# Reading a nanobody interface on an N6 adenine-specific DNA methyltransferase domain

The target is an N6 adenine-specific DNA methyltransferase N-terminal domain-containing protein from Pseudomonadota.

Target sequence: MNQQSLSAFIWSVADLLRGDYKQSDYGKVILPFTVLRRLDCVLEPTKAAVLSELAEKETQGLNPEPFLLRKSKQSFYNQSPLDLPKLLGDPDNISHNLFTYVQGFSPAVRDVFERFEFQAQVERLAKAVLISTQK

Starting nanobody, numbered sequentially along the chain: QVQLQESGGGLVQAGGSLRLSCKASGIIFSSSIFTWYRQAPGKERELVALILEDGGTFTVDSVKGRFTISRDNVQNTVYLEMNNLKPEDTAVYYCNAFDLRTLRDYWGQGTQVTVSS

Here is the predicted structure of the unmutated complex.
């Protein structure tokens, strides 16, 4: 991942906000999406191994969490088959897919996004994207 | 023990410049996202600028072209260079760090910026 890609993502979110949000609301959207993007990037090198491990441990009837943490090589994981490129590739379903993706995180990360009130902001953003594409 | 210490605030006339500093200790600086927020009396705290752990930056439209966020990984310090200051920039400015390794955020105590007309 390169620096320009992250900056471009942040600016695309800001562009969606300009007509629909006041500036004091930007932090409620920009920061959570910035964190989301960075966590997705951090997990990317091990994601395939994590998903394979999940499938194996569920077949064995085991609690997969300790194994997923080991495979992710981080203090967190995401068990959703989605990732940020797939989310951006399916904009018509962005609200649902973002919800599903965030629910795939391990508990400590889900708590972070609950503190951000992320679901409410995703729903507002989904309305803004729809309005923008209809002009 | 995590500490974020802001400095560089003060009173300045409109059109003037200030540089805010946020010195960080007790965190993994290289894995942290830093954000400058501000809060004027009677208003909600609002994001002003952020800088990613790899150096990518974002600034809100109202200060775009006037404020620049930067980081010095050797000195463990984040800066907010503020130029062409306006009375509406008057606020307490806060440094926030989000540590991607621990999933925790930390706040400084804030530094007052007052821009006289």
């Amino acid at each position: 991942m390169n620096q320009q890609s992250l900056s471009a993502f942040i600016w695309s979110v800001a562009d969606l906000l300009r007509g629909d949000y006041k500036q004091s609301d930007y932090g409620k959207v920009i920061l959570p999406f910035t964190v989301l993007r960075r966590l997705d990037c951090v997990l990317e090198p091990t994601k395939a191994a994590v998903l394979s491990e999940l499938a194996e441990k569920e077949t064995q009837g085991l609690n997969p969490e300790p194994f997923l943490l080991r495979k992710s090589k981080q203090s967190f994981y995401n068990q959703s088959p989605l990732d940020l490129p797939k989310l951006l590739g399916d904009p018509d379903n962005i609200s649902h897919n973002l919800f599903t993706y965030v629910q795939g995180f391990s508990p400590a990360v889900r708590d972070v996004f609950e503190r951000f009130e992320f679901q409410a902001q995703v729903e507002r953003l989904a309305k803004a994207v729809l309005i923008s594409t209809q002009k | 023990q995590v500490q974020l210490q802001e400095s560089g605030g003060g009173l300045v006339q409109a059109g003037g410049s200030l540089r805010l500093s946020c010195k960080a200790s007790g965190i993994i600086f290289s894995s942290s996202i830093f954000t400058w927020y501000r809060q004027a009396p009677g208003k909600e705290r609002e994001l002003v600028a952020l800088i990613l752990e790899d150096g990518g930056t974002f600034t809100v439209d109202s200060v775009k072209g006037r404020f620049t966020i930067s980081r010095d990984n050797v000195q463990n310090t984040v800066y907010l260079e503020m130029n062409n200051l306006k009375p509406e920039d008057t606020a307490v400015y806060y440094c926030n760090a989000f540590d991607l390794r621990t999933l925790r955020d930390y706040w400084g105590q804030g530094t007052q910026v007052t821009v006289s007309s």

Every structure and every binding outcome below was computed by a structure prediction model, and none was measured.

## Phe98, Leu50 and the end of CDR3

The first variant had leucine in place of Phe98, in CDR3. In the starting design, the phenylalanine lay against the target's helical residues Val35 and Val112. Predicted outcome of leucine at 98: it destabilizes the complex with the target. Leucine kept the contact with the target's Val35 but lost the one with Val112. The likely reason is size, since leucine is smaller than phenylalanine and has no aromatic ring. The starting design stayed the parent.

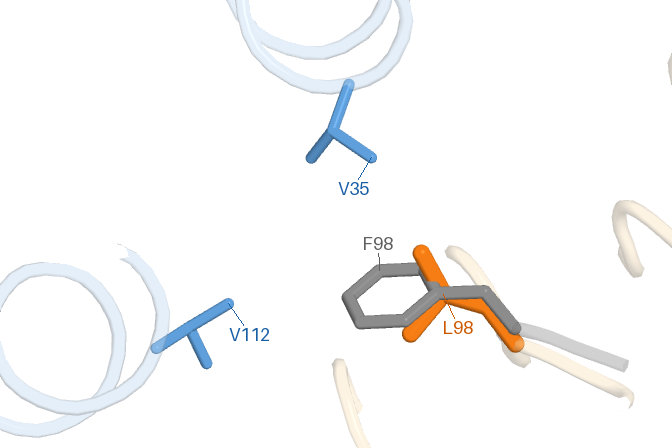
Leucine in place of the binder's Phe98, near the target's Val35 and Val112, with the old side chain gray, the new one orange and the target's residues blue. Only one of the repeated predictions is pictured each time, with dashes for its possible hydrogen bonds; the description keeps to bonds found in a majority of the models.

Next came arginine in place of Leu50, in CDR2. That leucine touched Leu31 and Thr34 on a target helix. Predicted binding strength for the arginine variant seems far lower than for the parent. The model never settled on a placement it could trust, so there are no new contacts to interpret. A long, charged side chain probably suits this largely nonpolar spot badly. The parent was unchanged.

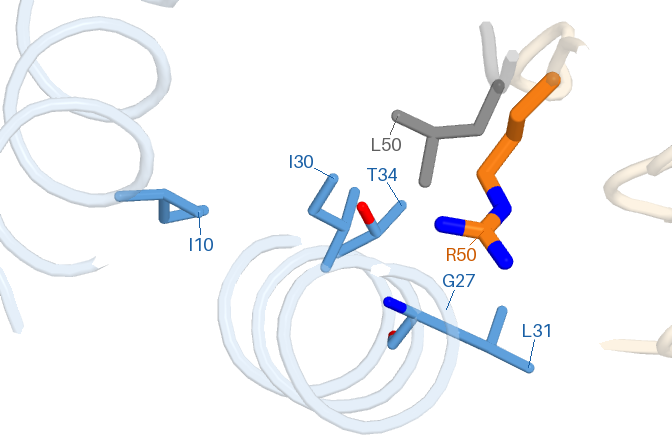
Arginine in place of the binder's Leu50, with the target's Ile10, Gly27, Ile30, Leu31 and Thr34.

The following variant carried glutamine in place of Asp105, near the end of CDR3. The aspartate had no steady contact with the target. The glutamine variant is predicted to gain affinity for the target, by a plain margin. Glutamine made only light contact with the target's Leu31 and Phe116. Those contacts are too slight to explain much, though losing an unpaired negative charge beside nonpolar residues may have helped. This variant became the parent.

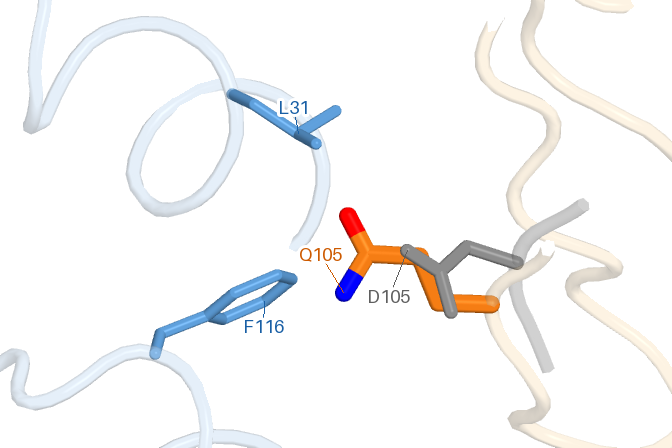
Glutamine in place of the binder's Asp105, with the target's Leu31 and Phe116.

Back at position 50, phenylalanine went in place of Leu50, which still touched the target's Leu31 and Thr34. Think of this replacement as a severe downgrade to predicted binding. The ring reached the target's Ile10, Ile30 and Thr34, but contact with Leu31 was gone, and the binder's neighboring Leu47 lost its hold on the target's Ile30. Phenylalanine is nonpolar too, so its bulk is the likelier problem. The parent stood.

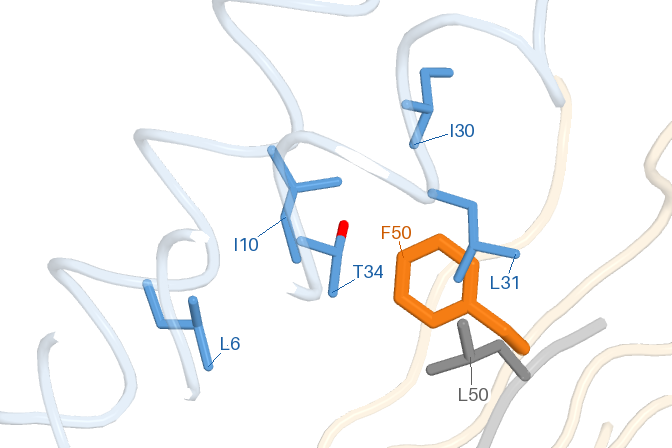
Phenylalanine in place of the binder's Leu50, with the target's Leu6, Ile10, Ile30, Leu31 and Thr34.

## CDR1 and the middle of CDR2

Position 33, in CDR1, was tested with threonine in place of Ile33. The isoleucine rested against the target's Arg38. The replacement is worth a look, because it impairs predicted binding to the target. Threonine made only a faint contact with the target's Thr34, and the binder's Phe98 lost its contact with the target's Phe116. New contacts appeared elsewhere, from the binder's Asp54 to the target's Gln3, Val60 to Tyr26 and Asp61 to Arg18, but they evidently didn't compensate. Threonine's smaller nonpolar surface may be the cause. The parent was kept.

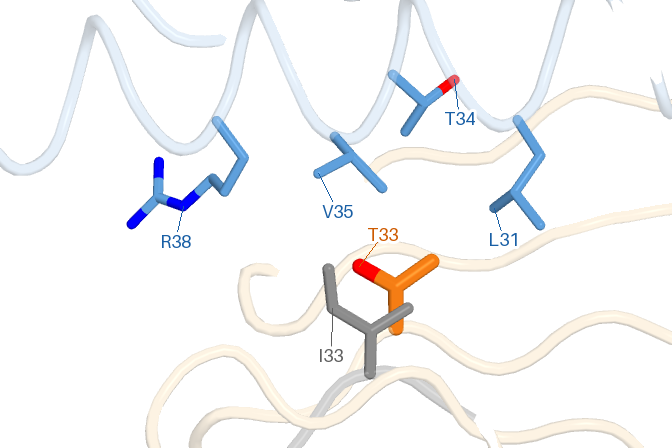
Threonine in place of the binder's Ile33, with the target's Leu31, Thr34, Val35 and Arg38.

The next variant put threonine in place of Leu50, again replacing a side chain that touched the target's Leu31 and Thr34. Predicted outcome: the replacement destabilizes the complex, plainly but less drastically than arginine or phenylalanine had at this position. Threonine just grazed the target's Thr34. Elsewhere, the binder's Asp54 formed a salt bridge with the target's Arg38, and Asp61 met Trp11. The shorter, more polar side chain probably filled the site less well than leucine. The parent remained in place.

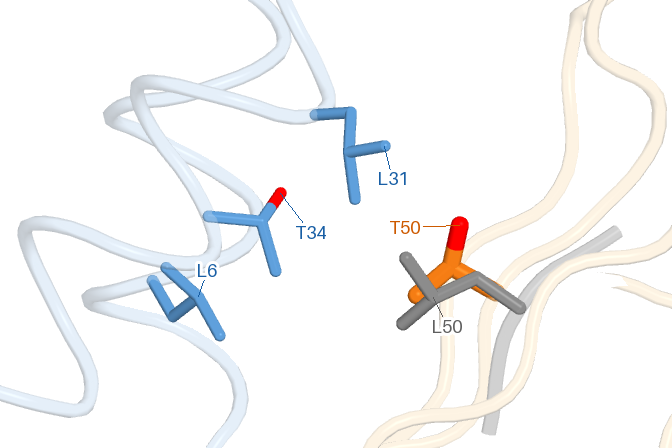
Threonine in place of the binder's Leu50, with the target's Leu6, Leu31 and Thr34.

Then arginine was tried in place of Glu53, in CDR2. The glutamate formed a salt bridge with the target's Arg38. Predicted binding strength for this variant seems far lower than for the parent. Once more the model gave no placement reliable enough to read contacts from. The reversal of charge offers a likely reason: an attractive pairing became two positive groups facing each other. The parent didn't change.

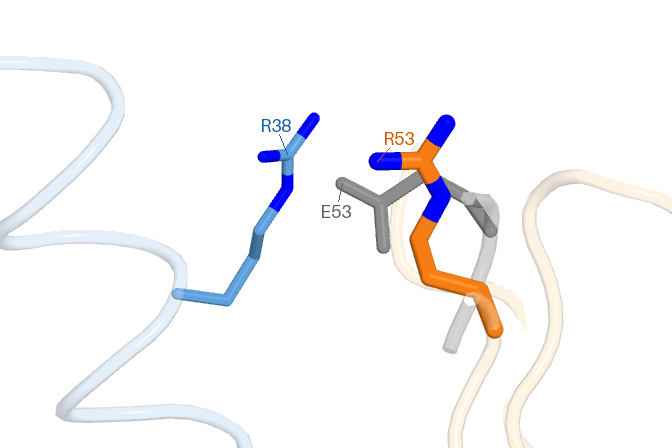
Arginine in place of the binder's Glu53, with the target's Arg38.

## Phe98 again, and the neighbor of Glu53

Tyrosine in place of Phe98 came next. In this parent the phenylalanine touched the target's Val35, Val112 and Phe116. The tyrosine variant is predicted to lose a great deal of affinity for the target. Tyrosine stayed against Val35 and Phe116 but lost Val112. Nearby, the binder's Leu47 lost the target's Ile30, Leu50 lost Thr34 and Leu103 lost Ala108. Since the ring was still there, the added polar hydroxyl is the likely fault. The parent carried on.

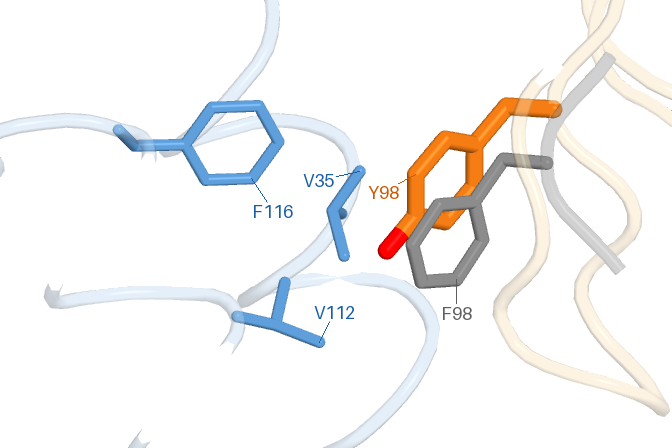
Tyrosine in place of the binder's Phe98, with the target's Val35, Val112 and Phe116.

At the next CDR2 position, serine took the place of Asp54, which had a hydrogen bond to the target's Asn2. Think of it as a neutral replacement for predicted binding. Serine had no steady contact with the target, so the hydrogen bond was lost without a visible penalty. It probably contributed little in this parent, which was retained.

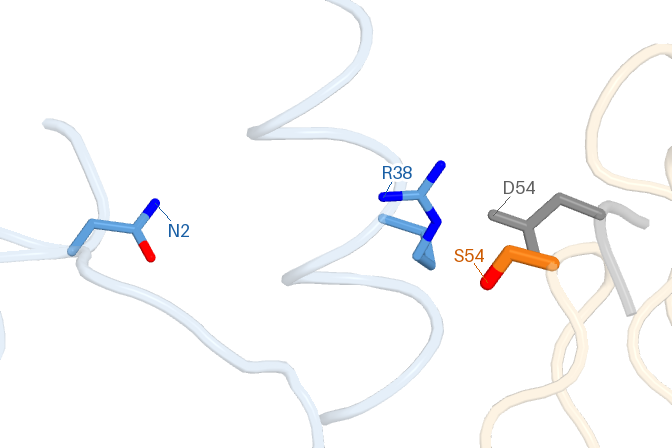
Serine in place of the binder's Asp54, with the target's Asn2 and Arg38.

## Residue 52 and the surfaces around it

Aspartate then went in place of Leu52, in CDR2, where the leucine lay against the target's Leu6 and Arg38. This replacement is worth a look, because it improves predicted binding to the target, by a plain margin. Aspartate kept contact with Leu6 and formed a salt bridge with the target's Arg37. The binder's Ile33 also gained contact with Thr34 and Val35, and its Asp54 paired with Arg38. A polar side chain probably suits this arginine-bearing surface better than leucine does. The aspartate variant became the parent.

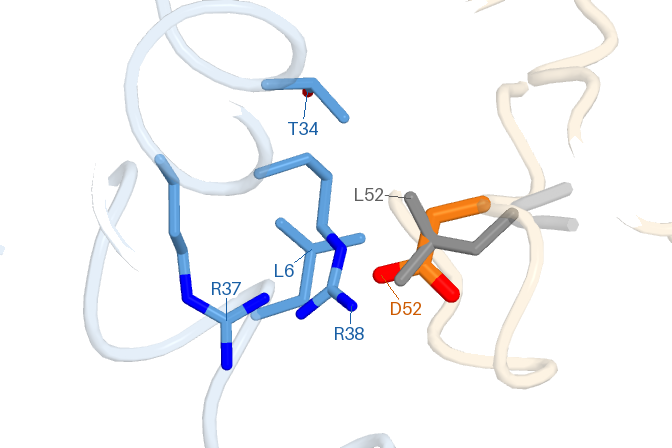
Aspartate in place of the binder's Leu52, with the target's Leu6, Thr34, Arg37 and Arg38.

In CDR3, the next variant had tyrosine in place of Leu103, which touched the target's Ala108 and Val109. Predicted outcome: the replacement leaves the complex essentially unchanged. Tyrosine met Val109 and Val112 instead. The binder's Ile33 gained the target's Leu31, and the backbone of Ser62 formed a hydrogen bond to Gln23. This site seems to have room for a larger, aromatic side chain, though with no predicted benefit. The parent was kept.

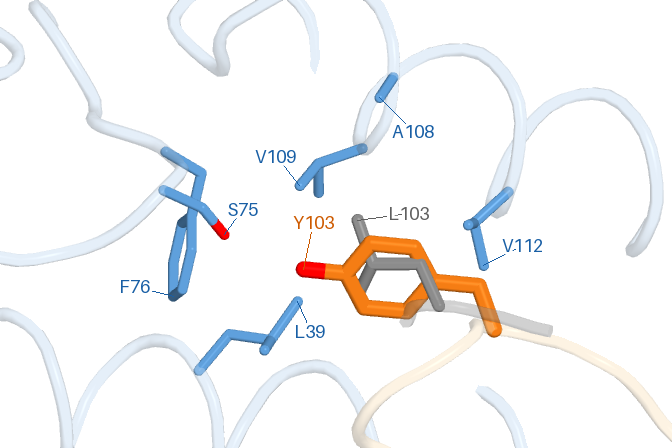
Tyrosine in place of the binder's Leu103, with the target's Leu39, Ser75, Phe76, Ala108, Val109 and Val112.

Tyrosine was also tried in place of Leu50, whose contacts were still the target's Leu31 and Thr34. Predicted binding strength for this variant seems far lower than for the parent. Tyrosine touched Ile30 and Thr34 and even gained a hydrogen bond to Thr34, but lost Leu31. The binder's Leu47 lost Ile30, and Asp52 lost Leu6. As with phenylalanine here, excess bulk is the likely trouble. The parent held.

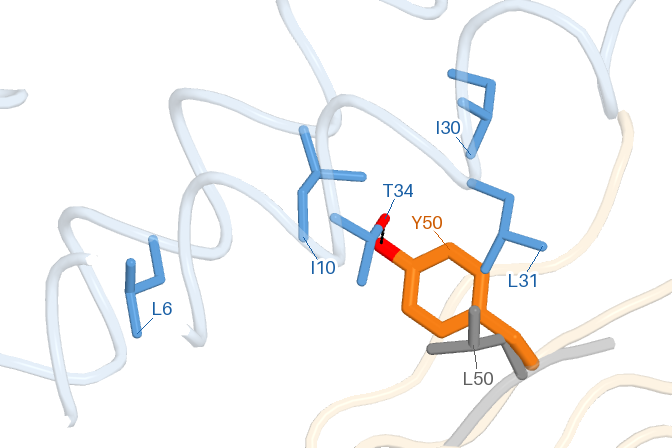
Tyrosine in place of the binder's Leu50, with the target's Leu6, Ile10, Ile30, Leu31 and Thr34.

Serine in place of Asp52 tested the newly introduced aspartate, with its contact to the target's Leu6 and its salt bridge with Arg37. The serine variant is predicted to keep the affinity of the parent. Serine only brushed Leu6, while the binder's Asp54 came to rest against Arg38. The salt bridge therefore seems dispensable, and a small polar side chain may be enough. The parent still had aspartate at 52.

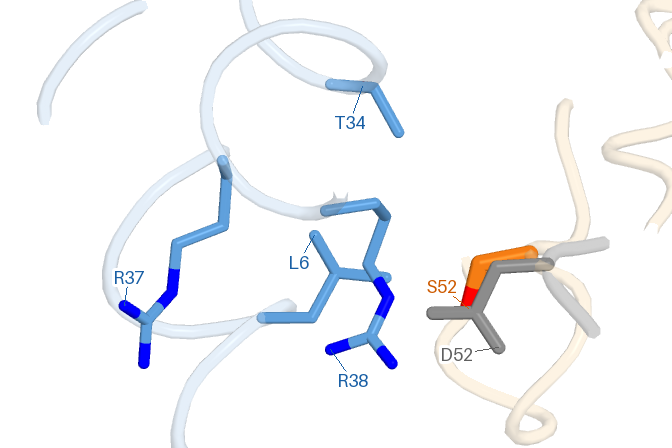
Serine in place of the binder's Asp52, with the target's Leu6, Thr34, Arg37 and Arg38.

## The Arg38 surface and the edge of CDR2

Valine was next placed at 54, replacing the Asp54 that formed a salt bridge with the target's Arg38. Think of this as an upgrade to predicted binding, of plain size. Valine still lay against Arg38, now without a charge pairing. The contacts alone don't explain the gain, but an arginine side chain has a hydrocarbon stretch that can accept a nonpolar neighbor. The valine variant became the parent.

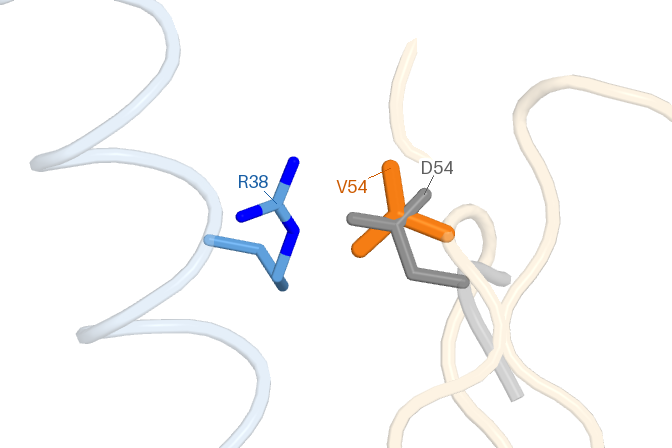
Valine in place of the binder's Asp54, with the target's Arg38.

Tyrosine in place of Phe98 was then repeated in this new parent, where the phenylalanine again touched the target's Val35, Val112 and Phe116. It is worth a look, because it impairs predicted binding here too, though less severely than before. Tyrosine again kept Val35 and Phe116 and lost Val112, while the binder's Asp61 gained Trp11. The extra hydroxyl remains the likely liability. The parent stayed.

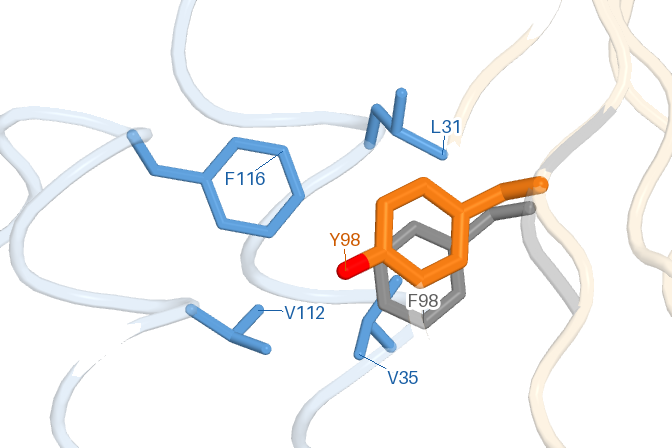
Tyrosine in place of the binder's Phe98 in the later parent, with the target's Leu31, Val35, Val112 and Phe116.

Glycine in place of Asp52 followed. In this parent the aspartate lay against the target's Arg38. Predicted outcome: the replacement destabilizes the complex with the target. Glycine had no steady contact. The binder's Val54 also lost Arg38, Leu100 lost Leu39, and the backbone of Arg101 lost its hydrogen bond to Ser75. Having no side chain at 52 probably leaves this surface poorly covered. The parent was unaffected.

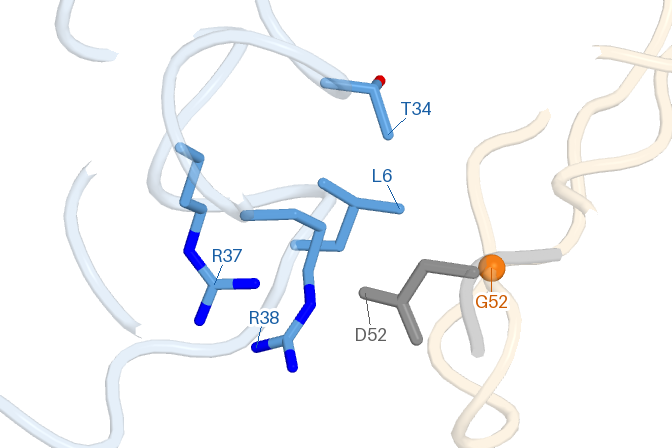
Glycine in place of the binder's Asp52, with the target's Leu6, Thr34, Arg37 and Arg38.

Glutamate in place of Asp52 kept the charge and lengthened the side chain that had touched the target's Arg38. Predicted binding strength seems level with the parent's. Glutamate reached Leu6 and Arg38 and made a salt bridge with Arg37, but the backbone hydrogen bond from the binder's Arg101 to the target's Ser75 disappeared. Gains and losses may have offset each other. The parent was not replaced.

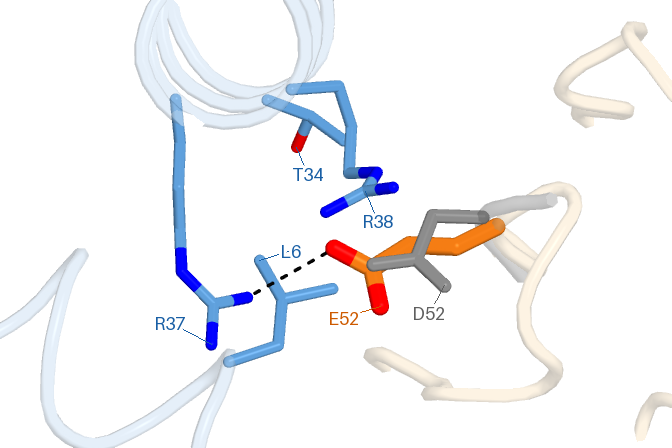
Glutamate in place of the binder's Asp52, with the target's Leu6, Thr34, Arg37 and Arg38.

Isoleucine in place of Phe58, at the far end of CDR2, replaced a ring touching the target's Ser7, Ile10, Trp11 and Ile30. The isoleucine variant is predicted to keep the parent's affinity. It lost Trp11, gained Leu6 and held the rest. Nonpolar character seems to matter more here than aromaticity. The parent stayed as it was.

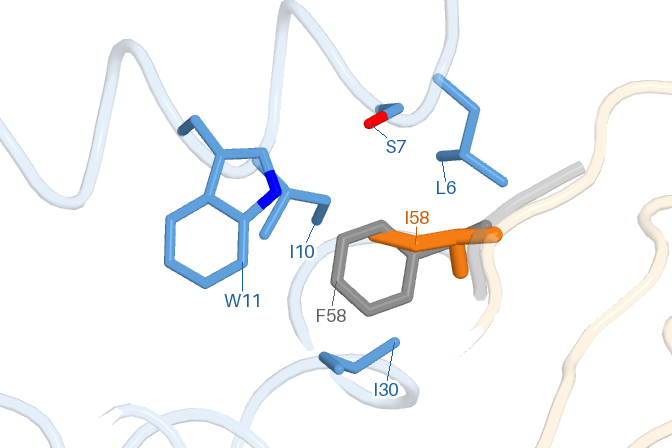
Isoleucine in place of the binder's Phe58, with the target's Leu6, Ser7, Ile10, Trp11 and Ile30.

## The complete interface

The best design overall was therefore the parent with aspartate at 52, valine at 54 and glutamine at 105. Its predicted binding is far better than the starting design's.

Final nanobody: QVQLQESGGGLVQAGGSLRLSCKASGIIFSSSIFTWYRQAPGKERELVALIDEVGGTFTVDSVKGRFTISRDNVQNTVYLEMNNLKPEDTAVYYCNAFDLRTLRQYWGQGTQVTVSS

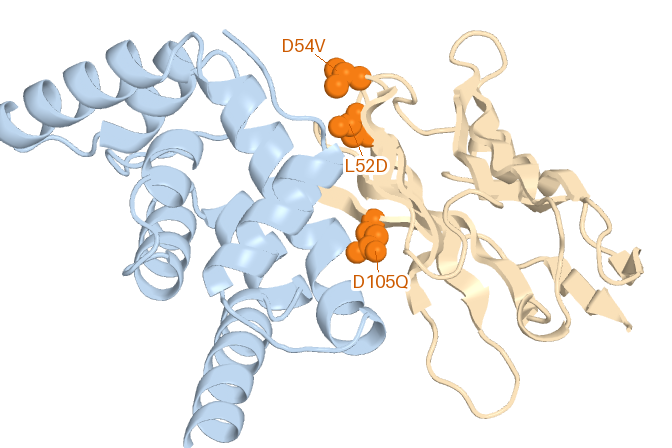
The whole final complex, with the target pale blue, the binder pale orange and the side chains that differ from the start shown as orange spheres.

## What this target wants from a binder

The predictions favor a nonpolar core with polar contacts around it. At 50, keep leucine against the target's Leu31 and Thr34: larger aromatics and arginine were predicted to be far worse, and threonine plainly worse. At 98, keep phenylalanine, since leucine and tyrosine both lost the target's Val112 and ranked lower. Isoleucine at 33 was preferred to threonine. Positions 58 and 103 looked more tolerant, accepting isoleucine and tyrosine respectively.

Around the target's Arg37 and Arg38, keep an acid at 53 and avoid a positive charge there. At 52, use a small or acidic polar side chain: aspartate, serine and glutamate ranked alike, while leucine and glycine did worse. At 54, valine was favored over aspartate, and serine had matched aspartate in an earlier parent, so more negative charge beside Arg38 isn't automatically better. At 105, neutral glutamine was favored over aspartate, though its faint contacts leave the reason uncertain.